# Reading a nanobody interface on a RelE/ParE family toxin

The target was an alphaproteobacterial RelE/ParE family toxin from a type II toxin-antitoxin system: MWTVLYYNDRVRREIEEWPVGIYADFLRLVEWLEAEGLDLRMPHSRAMSGGLFELRCKGPEGIGRAFYCTQVGRELVILHSIVKKSQATPDRDLKLARRRLKEVQS

The starting nanobody was: EVQVVESGGGLVQPGGSLRLSCAASGFTSSYTNYRMAWYRQAPGNQHERVAIIYPGGNTKYPDSVKGRFTISRDNAKNTGYLQMNSLKSEDTAVYYCARYVRDGKKRIGIIYWGQGTQVTVSS

Predicted complex (target, then binder):
């Protein structure tokens, strides 16, 4: 089983404030992450370069993305999240996720 | 509500020793056993984890500090420690405590980071 952690309390609060349908999907996908870890694949998770992964949540209200990485000891850290208003992921959000990835994997 | 505060940093000569403390407060009785780690960051460098202690008491260190650094904790005081011996100029950095906590009512844990304490090793 994999342990899932939020990078900090702000990440937790921001995800918990997602529209209820998207948040429900996030919680469902976290159950799969706990069971499968790195074996979770598209359409639910996408591997991005450099050890970054994207959990792909959706509900009636729209789309959420939770960026995560792994650590030794079967741990996953949710680094950052967005609720998408457009198809493109802003560069600032990707930079933040990658900075936090480097911090937790050092 | 939950807070983590580091202390014990300072200026020391090469070969010297320091003991860092990581005090935590604001936990409820519903939290499970926690894991704790120390990280450091020198200017211009990435964070490096220099010690971790698991709930069962097992510890791990990177080769750069193994044999010189010792992580420990006092659960009664809700405080963790990093004993740093045989300090080198390369150990100069801001040291951060990270405490990994899972509320027993929540499935997903949180990493709580302190603000850091400066360690400077200079001749």
């Amino acid at each position: 089983m994999w342990t899932v952690l939020y990078y900090n309390d702000r990440v937790r609060r921001e995800i918990e404030e997602w529209p209820v349908g998207i948040y429900a999907d996030f919680l469902r996908l976290v159950e799969w992450l706990e069971a499968e870890g790195l074996d979770l694949r598209m359409p639910h998770s996408r591997a991005m370069s450099g050890g970054l992964f994207e959990l792909r949540c959706k509900g009636p209200e729209g789309i959420g993305r939770a960026f995560y990485c792994t650590q030794v000891g079967r741990e996953l850290v949710i680094l950052h999240s967005i609720v998408k208003k457009s198809q493109a992921t802003p560069d600032r959000d990707l930079k933040l996720a990658r900075r936090r990835l480097k911090e937790v994997q050092s | 509500e939950v807070q983590v505060v580091e202390s014990g940093g300072g200026l020391v000569q090469p070969g010297g020793s320091l003991r860092l403390s990581c005090a935590a407060s604001g936990f409820t009785s519903s939290y499970t056993n926690y894991r704790m780690a120390w990280y450091r960051q020198a200017p211009g460098n990435q964070h490096e984890r220099v010690a971790i202690i698991y709930p069962g008491g097992n510890t791990k260190y990177p080769d750069s500090v193994k044999g010189r650094f010792t992580i420990s904790r006092d659960n009664a005081k809700n405080t963790g420690y990093l004993q740093m011996n045989s300090l080198k100029s390369e150990d100069t950095a801001v040291y951060y405590c990270a405490r990994y906590v899972r509320d027993g009512k929540k499935r997903i844990g949180i990493i709580y980071w302190g603000q850091g304490t400066q360690v400077t090793v200079s001749s």

The site centered on toxin strand residues Val4 to Tyr6, which made backbone hydrogen bonds with the nanobody's CDR3. Nearby lay a toxin helix bearing Val30, Glu31 and Glu34, and a strand bearing Glu75 and Val77.

Every structure and binding verdict here came from computation, not experiment. Numbering is sequential along each chain rather than by an antibody scheme, and residues belong to the nanobody unless assigned to the toxin.

## CDR3 and the acidic flanks

The first variant was p.Tyr100Thr + p.Arg107Phe + p.Gly109Glu. Tyr100 had rested on toxin Leu5, Arg107 had formed salt bridges with toxin Glu31 and Glu34, and Gly109 had hydrogen-bonded to the backbone of toxin Val4 and Tyr6. It heavily underperformed the start in silico and gave no reliable pose. Glutamate may have crowded the paired backbones, though its effect was not isolated.

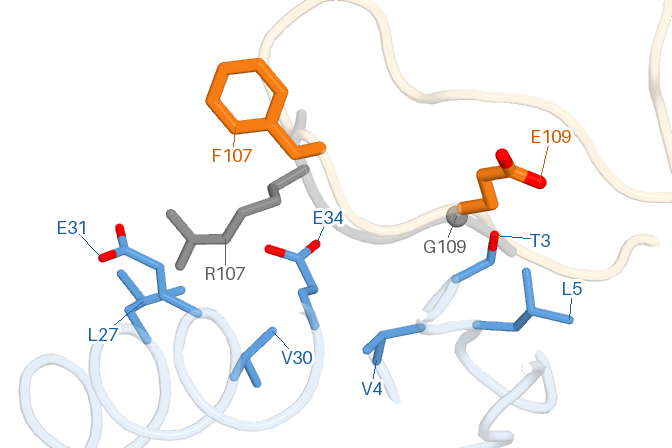
The substitutions p.Arg107Phe + p.Gly109Glu, with old side chains gray, new ones orange, and toxin residues including Val4, Glu31 and Glu34 blue. In every panel, a dashed line is a polar contact in that particular model; the description keeps to bonds found in a majority of the models.

Next, p.Arg35Phe + p.Arg107Lys changed the arginines paired with toxin Glu75 and with toxin Glu31 and Glu34, respectively. The calculation strongly disfavored it against the start. No dependable complex emerged. Lysine kept its charge, so phenylalanine, unable to hydrogen-bond through its side chain, seemed the likelier problem.

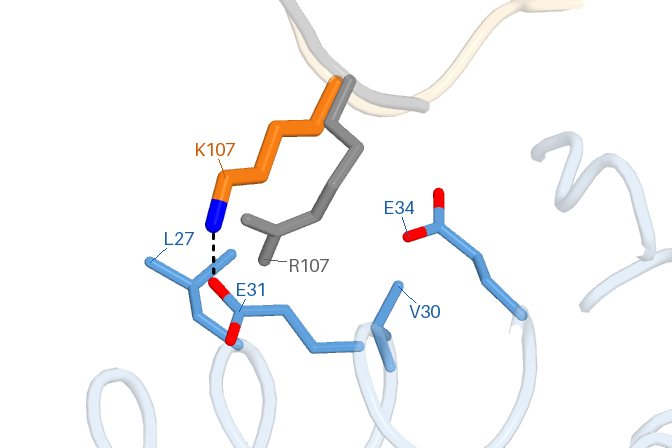
The p.Arg107Lys site beside toxin Glu31 and Glu34.

## Along the toxin strand

In p.Tyr34Leu + p.Tyr100Phe, the first tyrosine had lacked a steady partner and the second had touched toxin Leu5. This variant outperformed the start in silico and became the current lead. Both new residues grazed toxin Leu5 and Glu75, with Leu34 also near toxin Thr3 and Phe100 near toxin Gln71. Ile110 traded toxin Tyr6 for Asp9, and Ile111 left toxin Leu5. Shedding hydroxyls may have suited the nonpolar leucine, but such light contacts explained little.

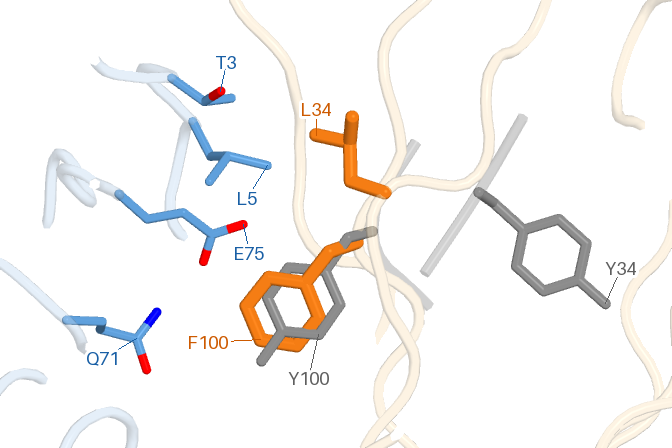
The pair p.Tyr34Leu + p.Tyr100Phe near toxin Thr3, Leu5, Gln71 and Glu75.

Onto that lead went p.Tyr54Gln + p.Ile108Val + p.Ile110Thr. Tyr54 had brushed toxin Val72; Ile108 had nestled among toxin Val4, Leu5, Tyr6, Phe26 and Val30; and Ile110 had met toxin Asn8 and Asp9. The calculation favored the combination, making it the current lead. Gln54 had no stable partner, Val108 retained the cluster except toxin Phe26, and Thr110 stayed on toxin Asn8. Arg107 also gained toxin Val30, and Tyr112 toxin Asp9. Valine and threonine preserve the beta-branching that suits strands, and threonine plausibly matched its polar neighbor better.

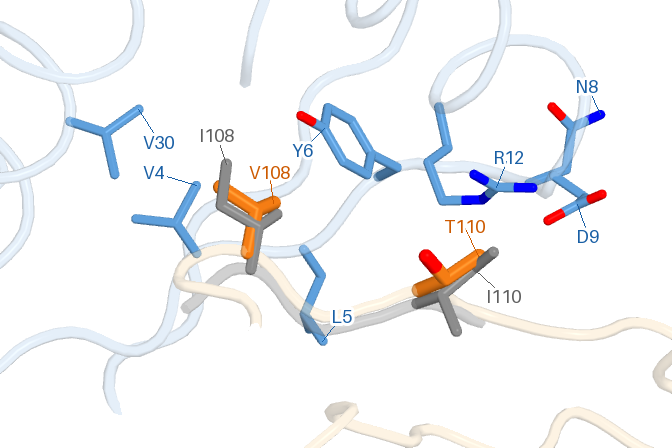
The pair p.Ile108Val + p.Ile110Thr along toxin Val4, Tyr6, Asn8 and Val30.

With p.Phe100Leu + p.Ile111Met, the contacts in play were Phe100 on toxin Leu5 and Glu75, and Ile111 on toxin Tyr7 and Val77. By the model, this variant was far less likely to bind than the current lead. Both replacements settled on toxin Leu5 and lost the other packing, although the backbone bond to toxin Tyr6 survived. The new shapes probably covered the surface less well.

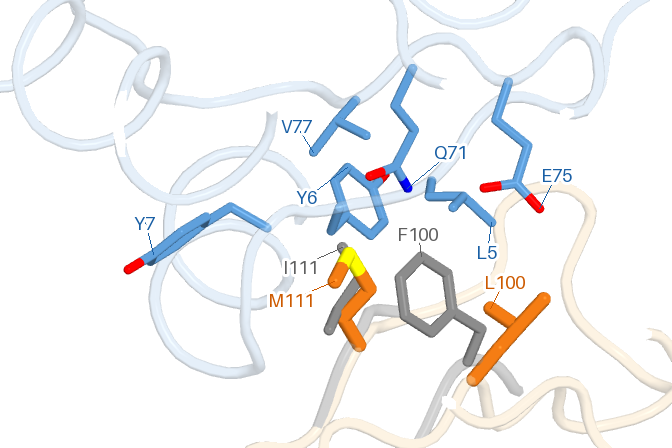
The pair p.Phe100Leu + p.Ile111Met around toxin Leu5, Tyr7, Glu75 and Val77.

The variant p.Gly109Glu + p.Ile111Val + p.Tyr112Val altered the glycine bonded to toxin Val4 and Tyr6, the isoleucine against toxin Tyr7 and Val77, and the tyrosine on toxin Asp9. It underperformed badly in silico, without a trustworthy pose. Adding charged bulk at 109 while trimming 111 may have disrupted the strand pairing.

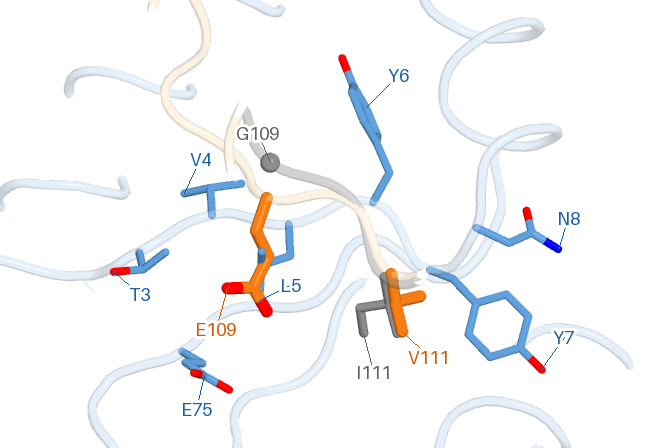
The pair p.Gly109Glu + p.Ile111Val overlaid on the earlier pose beside toxin Val4 to Tyr7.

## Charged contacts around the strand

Before p.Lys106Asn + p.Tyr112Lys, Lys106 had paired with toxin Glu16 while lying near the like-charged toxin Arg12, and Tyr112 had leaned on toxin Asp9. The calculation strongly disfavored the change. Asn106 made no lasting contact, while Lys112 gained a salt bridge to toxin Asp9, as did Glu1 to toxin Arg12. Salt bridges must compete with water and may have added little, but the contacts left the large drop unexplained.

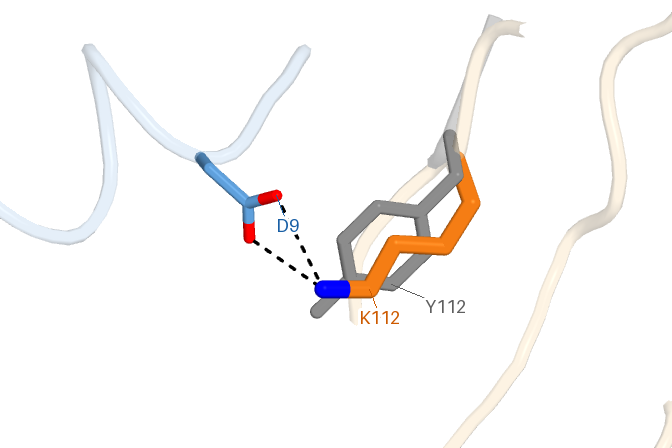
The p.Tyr112Lys site beside toxin Asp9.

Then came p.Phe100Tyr + p.Arg107Asn + p.Tyr112Phe. Phe100 had covered toxin Leu5 and Glu75, Arg107 toxin Val30 and Glu34, and Tyr112 toxin Asp9. Binding became much less likely, by the model. Tyr100 kept toxin Leu5 and hydrogen-bonded to toxin Gln71, and Phe112 held its contact, but Asn107 only skimmed the helix and Arg35 lost its packing against toxin Glu75. Looser packing on both flanks may have outweighed the new bond.

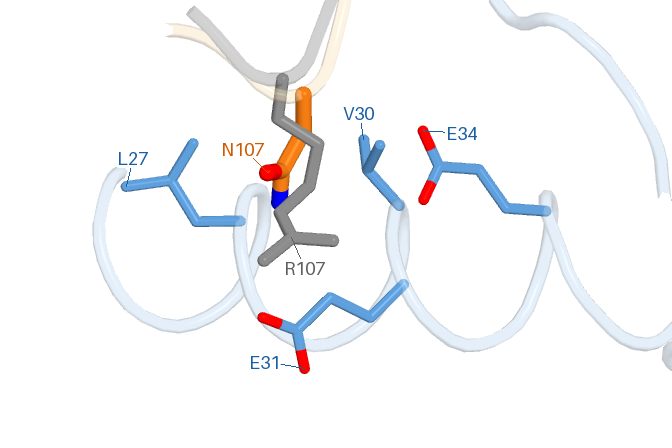
The p.Arg107Asn site facing toxin Leu27, Val30, Glu31 and Glu34.

The pair p.Arg107His + p.Ile111Val shortened the residues touching toxin Val30 and Glu34, and toxin Tyr7 and Val77, respectively. In silico it greatly underperformed the current lead. The model could not place it confidently, so loss of reach at both patches remained a guess.

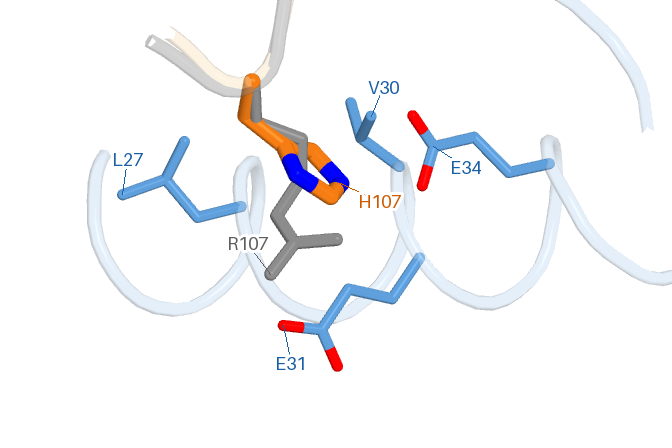
The p.Arg107His site near toxin Val30 and Glu34.

In p.Arg35Pro + p.Asp103Glu + p.Lys106Gly, Arg35 had made a salt bridge with toxin Glu75 and Lys106 with toxin Glu16, while Asp103 had no regular partner. This set was heavily disfavored by the calculation. Pro35 scarcely reached toxin Glu75, and neither Glu103 nor Gly106 engaged, despite new packing elsewhere. Proline lacks a backbone NH and may have distorted its strand while offering the glutamate no donor.

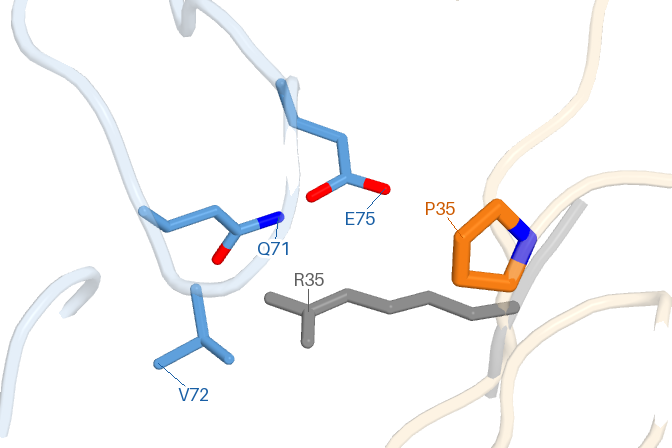
The p.Arg35Pro site near toxin Gln71, Val72 and Glu75.

## The hydrophobic cluster

The variant p.Phe100Arg + p.Arg107His + p.Val108Tyr replaced the ring on toxin Leu5 and Glu75, the arginine on toxin Val30 and Glu34, and the valine among toxin Val4, Leu5, Tyr6 and Val30. The model judged it far less likely to bind and found no convincing pose. Charge beside toxin Leu5 and excess bulk at 108 were both plausible causes.

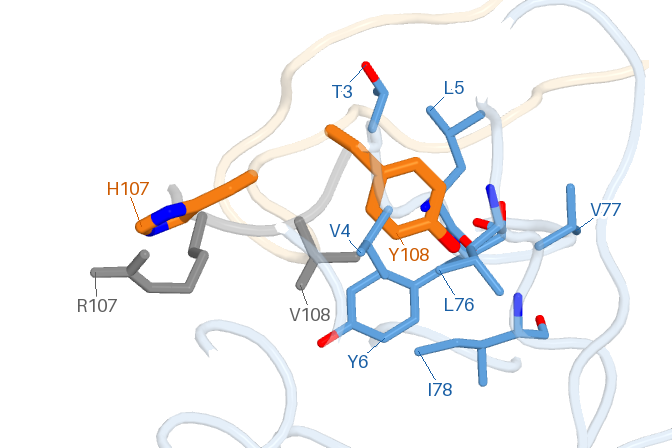
The pair p.Arg107His + p.Val108Tyr overlaid on the earlier pose near toxin Val4, Leu5 and Tyr6.

A related set, p.Lys106Tyr + p.Arg107His + p.Val108Tyr, changed the same helix and cluster contacts plus the lysine paired with toxin Glu16. It underperformed by a wide margin in silico. Tyr106 found no steady partner, His107 touched toxin Glu34 without a salt bridge, and Tyr108 lay against toxin Tyr6 and Arg12. Its departure from toxin Val4, Leu5 and Val30 suggested that the ring was too large for the cluster.

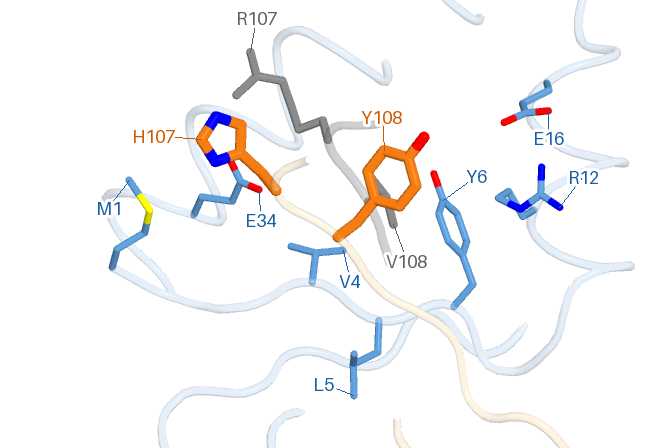
The pair p.Arg107His + p.Val108Tyr with toxin Tyr6, Arg12 and Glu34.

## The toxin helix and the Glu75 side

Next was p.Asn33Tyr + p.Arg35Ser + p.Arg107Pro. Asn33 had no consistent contact, whereas the arginines had formed salt bridges with toxin Glu75 and Glu34, respectively. The calculation disfavored it sharply. Without a reliable pose, no contact could explain the loss or single out a substitution.

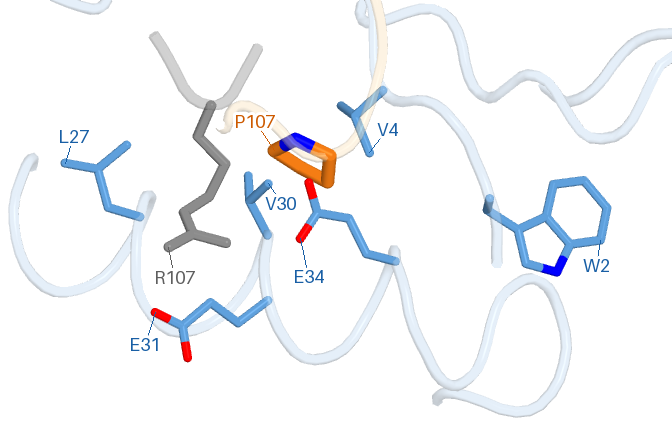
The p.Arg107Pro substitution overlaid on the earlier pose by toxin Leu27, Val30 and Glu34.

Before p.Phe100Val + p.Arg102Glu + p.Gly109Thr, Phe100 had contacted toxin Leu5 and Glu75, Arg102 had grazed toxin Thr3, and Gly109 had bonded to toxin Val4 and Tyr6. The result was much less likely to bind, by the model. Val100 retained only toxin Leu5, and Glu102 disengaged. Thr109 pressed on toxin Leu5 and kept the backbone bond to toxin Tyr6 but lost that to Val4, suggesting that a side chain here pried the strands apart.

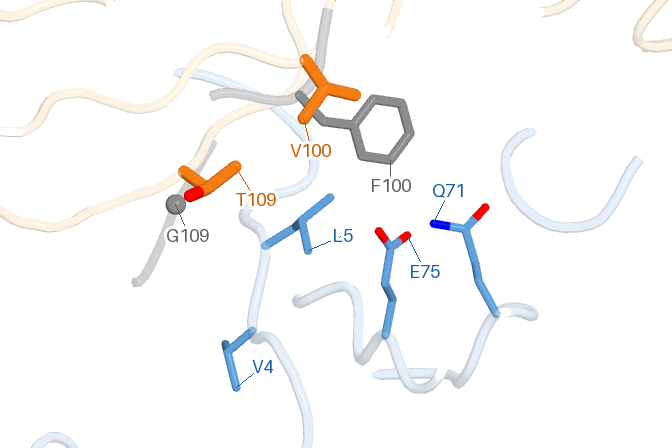
The pair p.Phe100Val + p.Gly109Thr near toxin Val4, Leu5, Gln71 and Glu75.

The set p.Arg35Ser + p.Pro55Arg + p.Arg107Pro replaced the arginines paired with toxin Glu75 and Glu34, plus a proline with no stable contact. It outperformed the current lead in silico and took its place. Ser35 hydrogen-bonded to toxin Glu75 through backbone and side chain, Pro107 rested on toxin Leu27, and Arg55 had no steady partner. Leu34, Ile52 and Gln54 gained packing on toxin Leu5, Val72 and Gly73, respectively, while contacts with toxin Glu16 and Asp9 lapsed.

Smaller residues may have let the surfaces close up. Yet the same serine and proline had fared poorly beside p.Asn33Tyr, so Tyr33 presumably hurt, replacing Pro55 helped indirectly, or both.

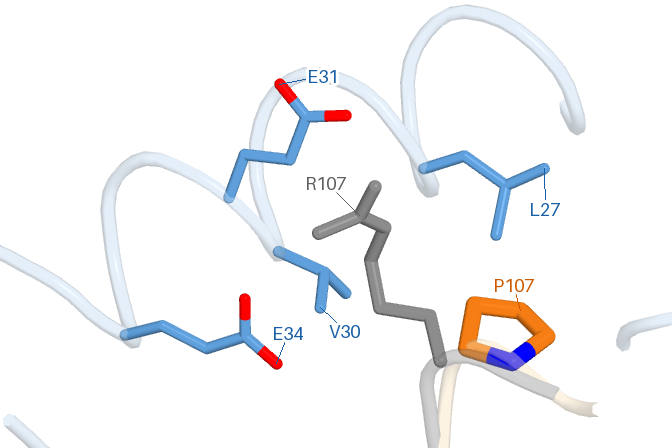
The p.Arg107Pro site facing toxin Leu27, Val30, Glu31 and Glu34.

## CDR2 and the toxin loops

From that lead came p.Gln54Leu + p.Lys60Glu + p.Lys106Arg. Gln54 and Lys60 had touched toxin Gly73 and Val72, and Lys106 had sat near toxin Arg12. The calculation strongly disfavored this variant. The pose changed, with Leu54 and Glu60 off the loop and Arg106 in a salt bridge with toxin Glu34. The CDR2 contacts may therefore have helped orient the nanobody.

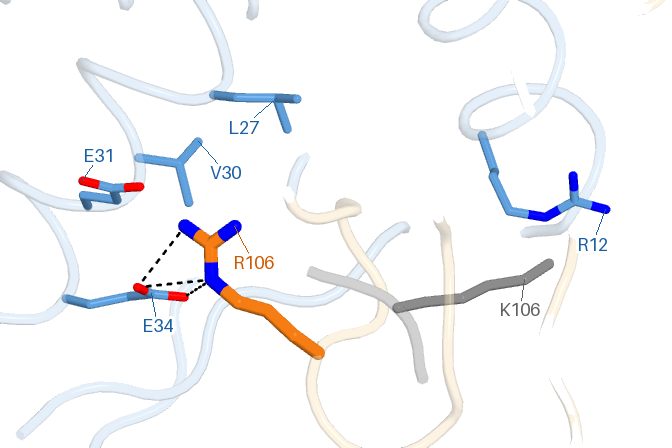
The p.Lys106Arg site with toxin Arg12, Glu31 and Glu34.

In p.Gln54Thr + p.Thr110Leu + p.Ile111Leu, Gln54 had met toxin Gly73, Thr110 toxin Asn8, and Ile111 toxin Leu5, Tyr7 and Val77. The variant underperformed severely in silico, and its placement was uncertain. Losing adjacent beta-branched residues may have destabilized the CDR3 strand.

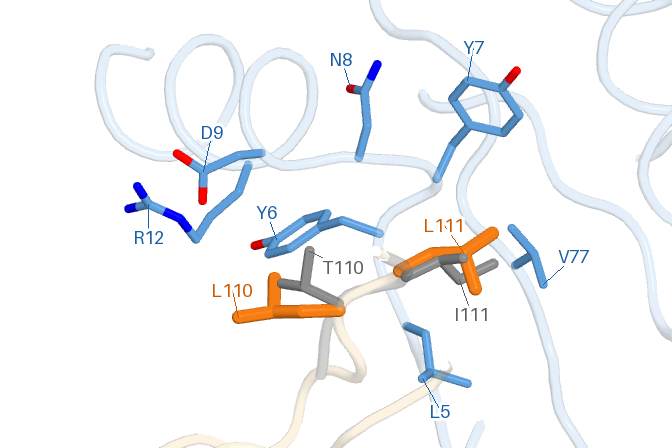
The pair p.Thr110Leu + p.Ile111Leu overlaid on the earlier pose by toxin Tyr7, Asn8 and Val77.

## The whole interface

The best design carried p.Tyr34Leu + p.Arg35Ser + p.Tyr54Gln + p.Pro55Arg + p.Tyr100Phe + p.Arg107Pro + p.Ile108Val + p.Ile110Thr. It far outperformed the start in silico, with a confidently predicted interface.

Its sequence was: EVQVVESGGGLVQPGGSLRLSCAASGFTSSYTNLSMAWYRQAPGNQHERVAIIQRGGNTKYPDSVKGRFTISRDNAKNTGYLQMNSLKSEDTAVYYCARFVRDGKKPVGTIYWGQGTQVTVSS

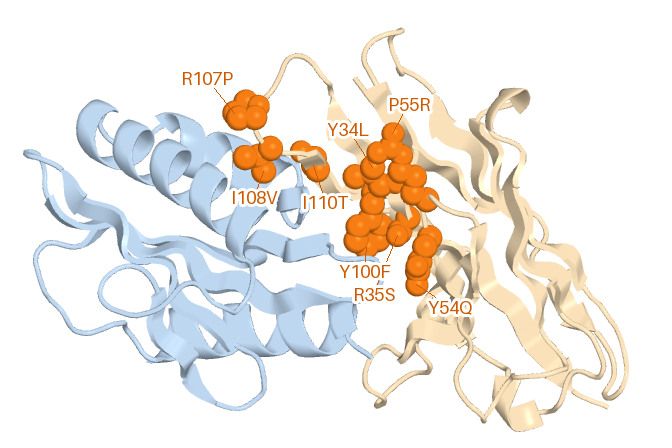
The final complex, with the toxin pale blue, the nanobody pale orange and side chains differing from the start as orange spheres.

The predictions favored a CDR3 paired with the toxin backbone at Val4 and Tyr6. That meant compact, hydrophobic Val108, glycine at 109, polar Thr110 beside toxin Asn8, and Ile111 against toxin Leu5, Tyr7 and Val77. Around this core they favored Leu34 and Phe100 on toxin Leu5, a hydrogen-bond donor at 35 for toxin Glu75, and CDR2 contact with toxin Val72 and Gly73. Serine at 35 and proline at 107 were favored only in the variant carrying Arg55. Unchanged framework residues completed the surface, with Trp113 on toxin Tyr7, and Tyr39, His47 and Arg49 along toxin Glu103 to Ser106.

The predictions argued against a side chain at 109, tyrosine at 108, nonaromatic residues at 100 and replacements for Ile111, although each was tested only alongside other substitutions. Overall, they favored preserved strand pairing and close fit over added salt bridges.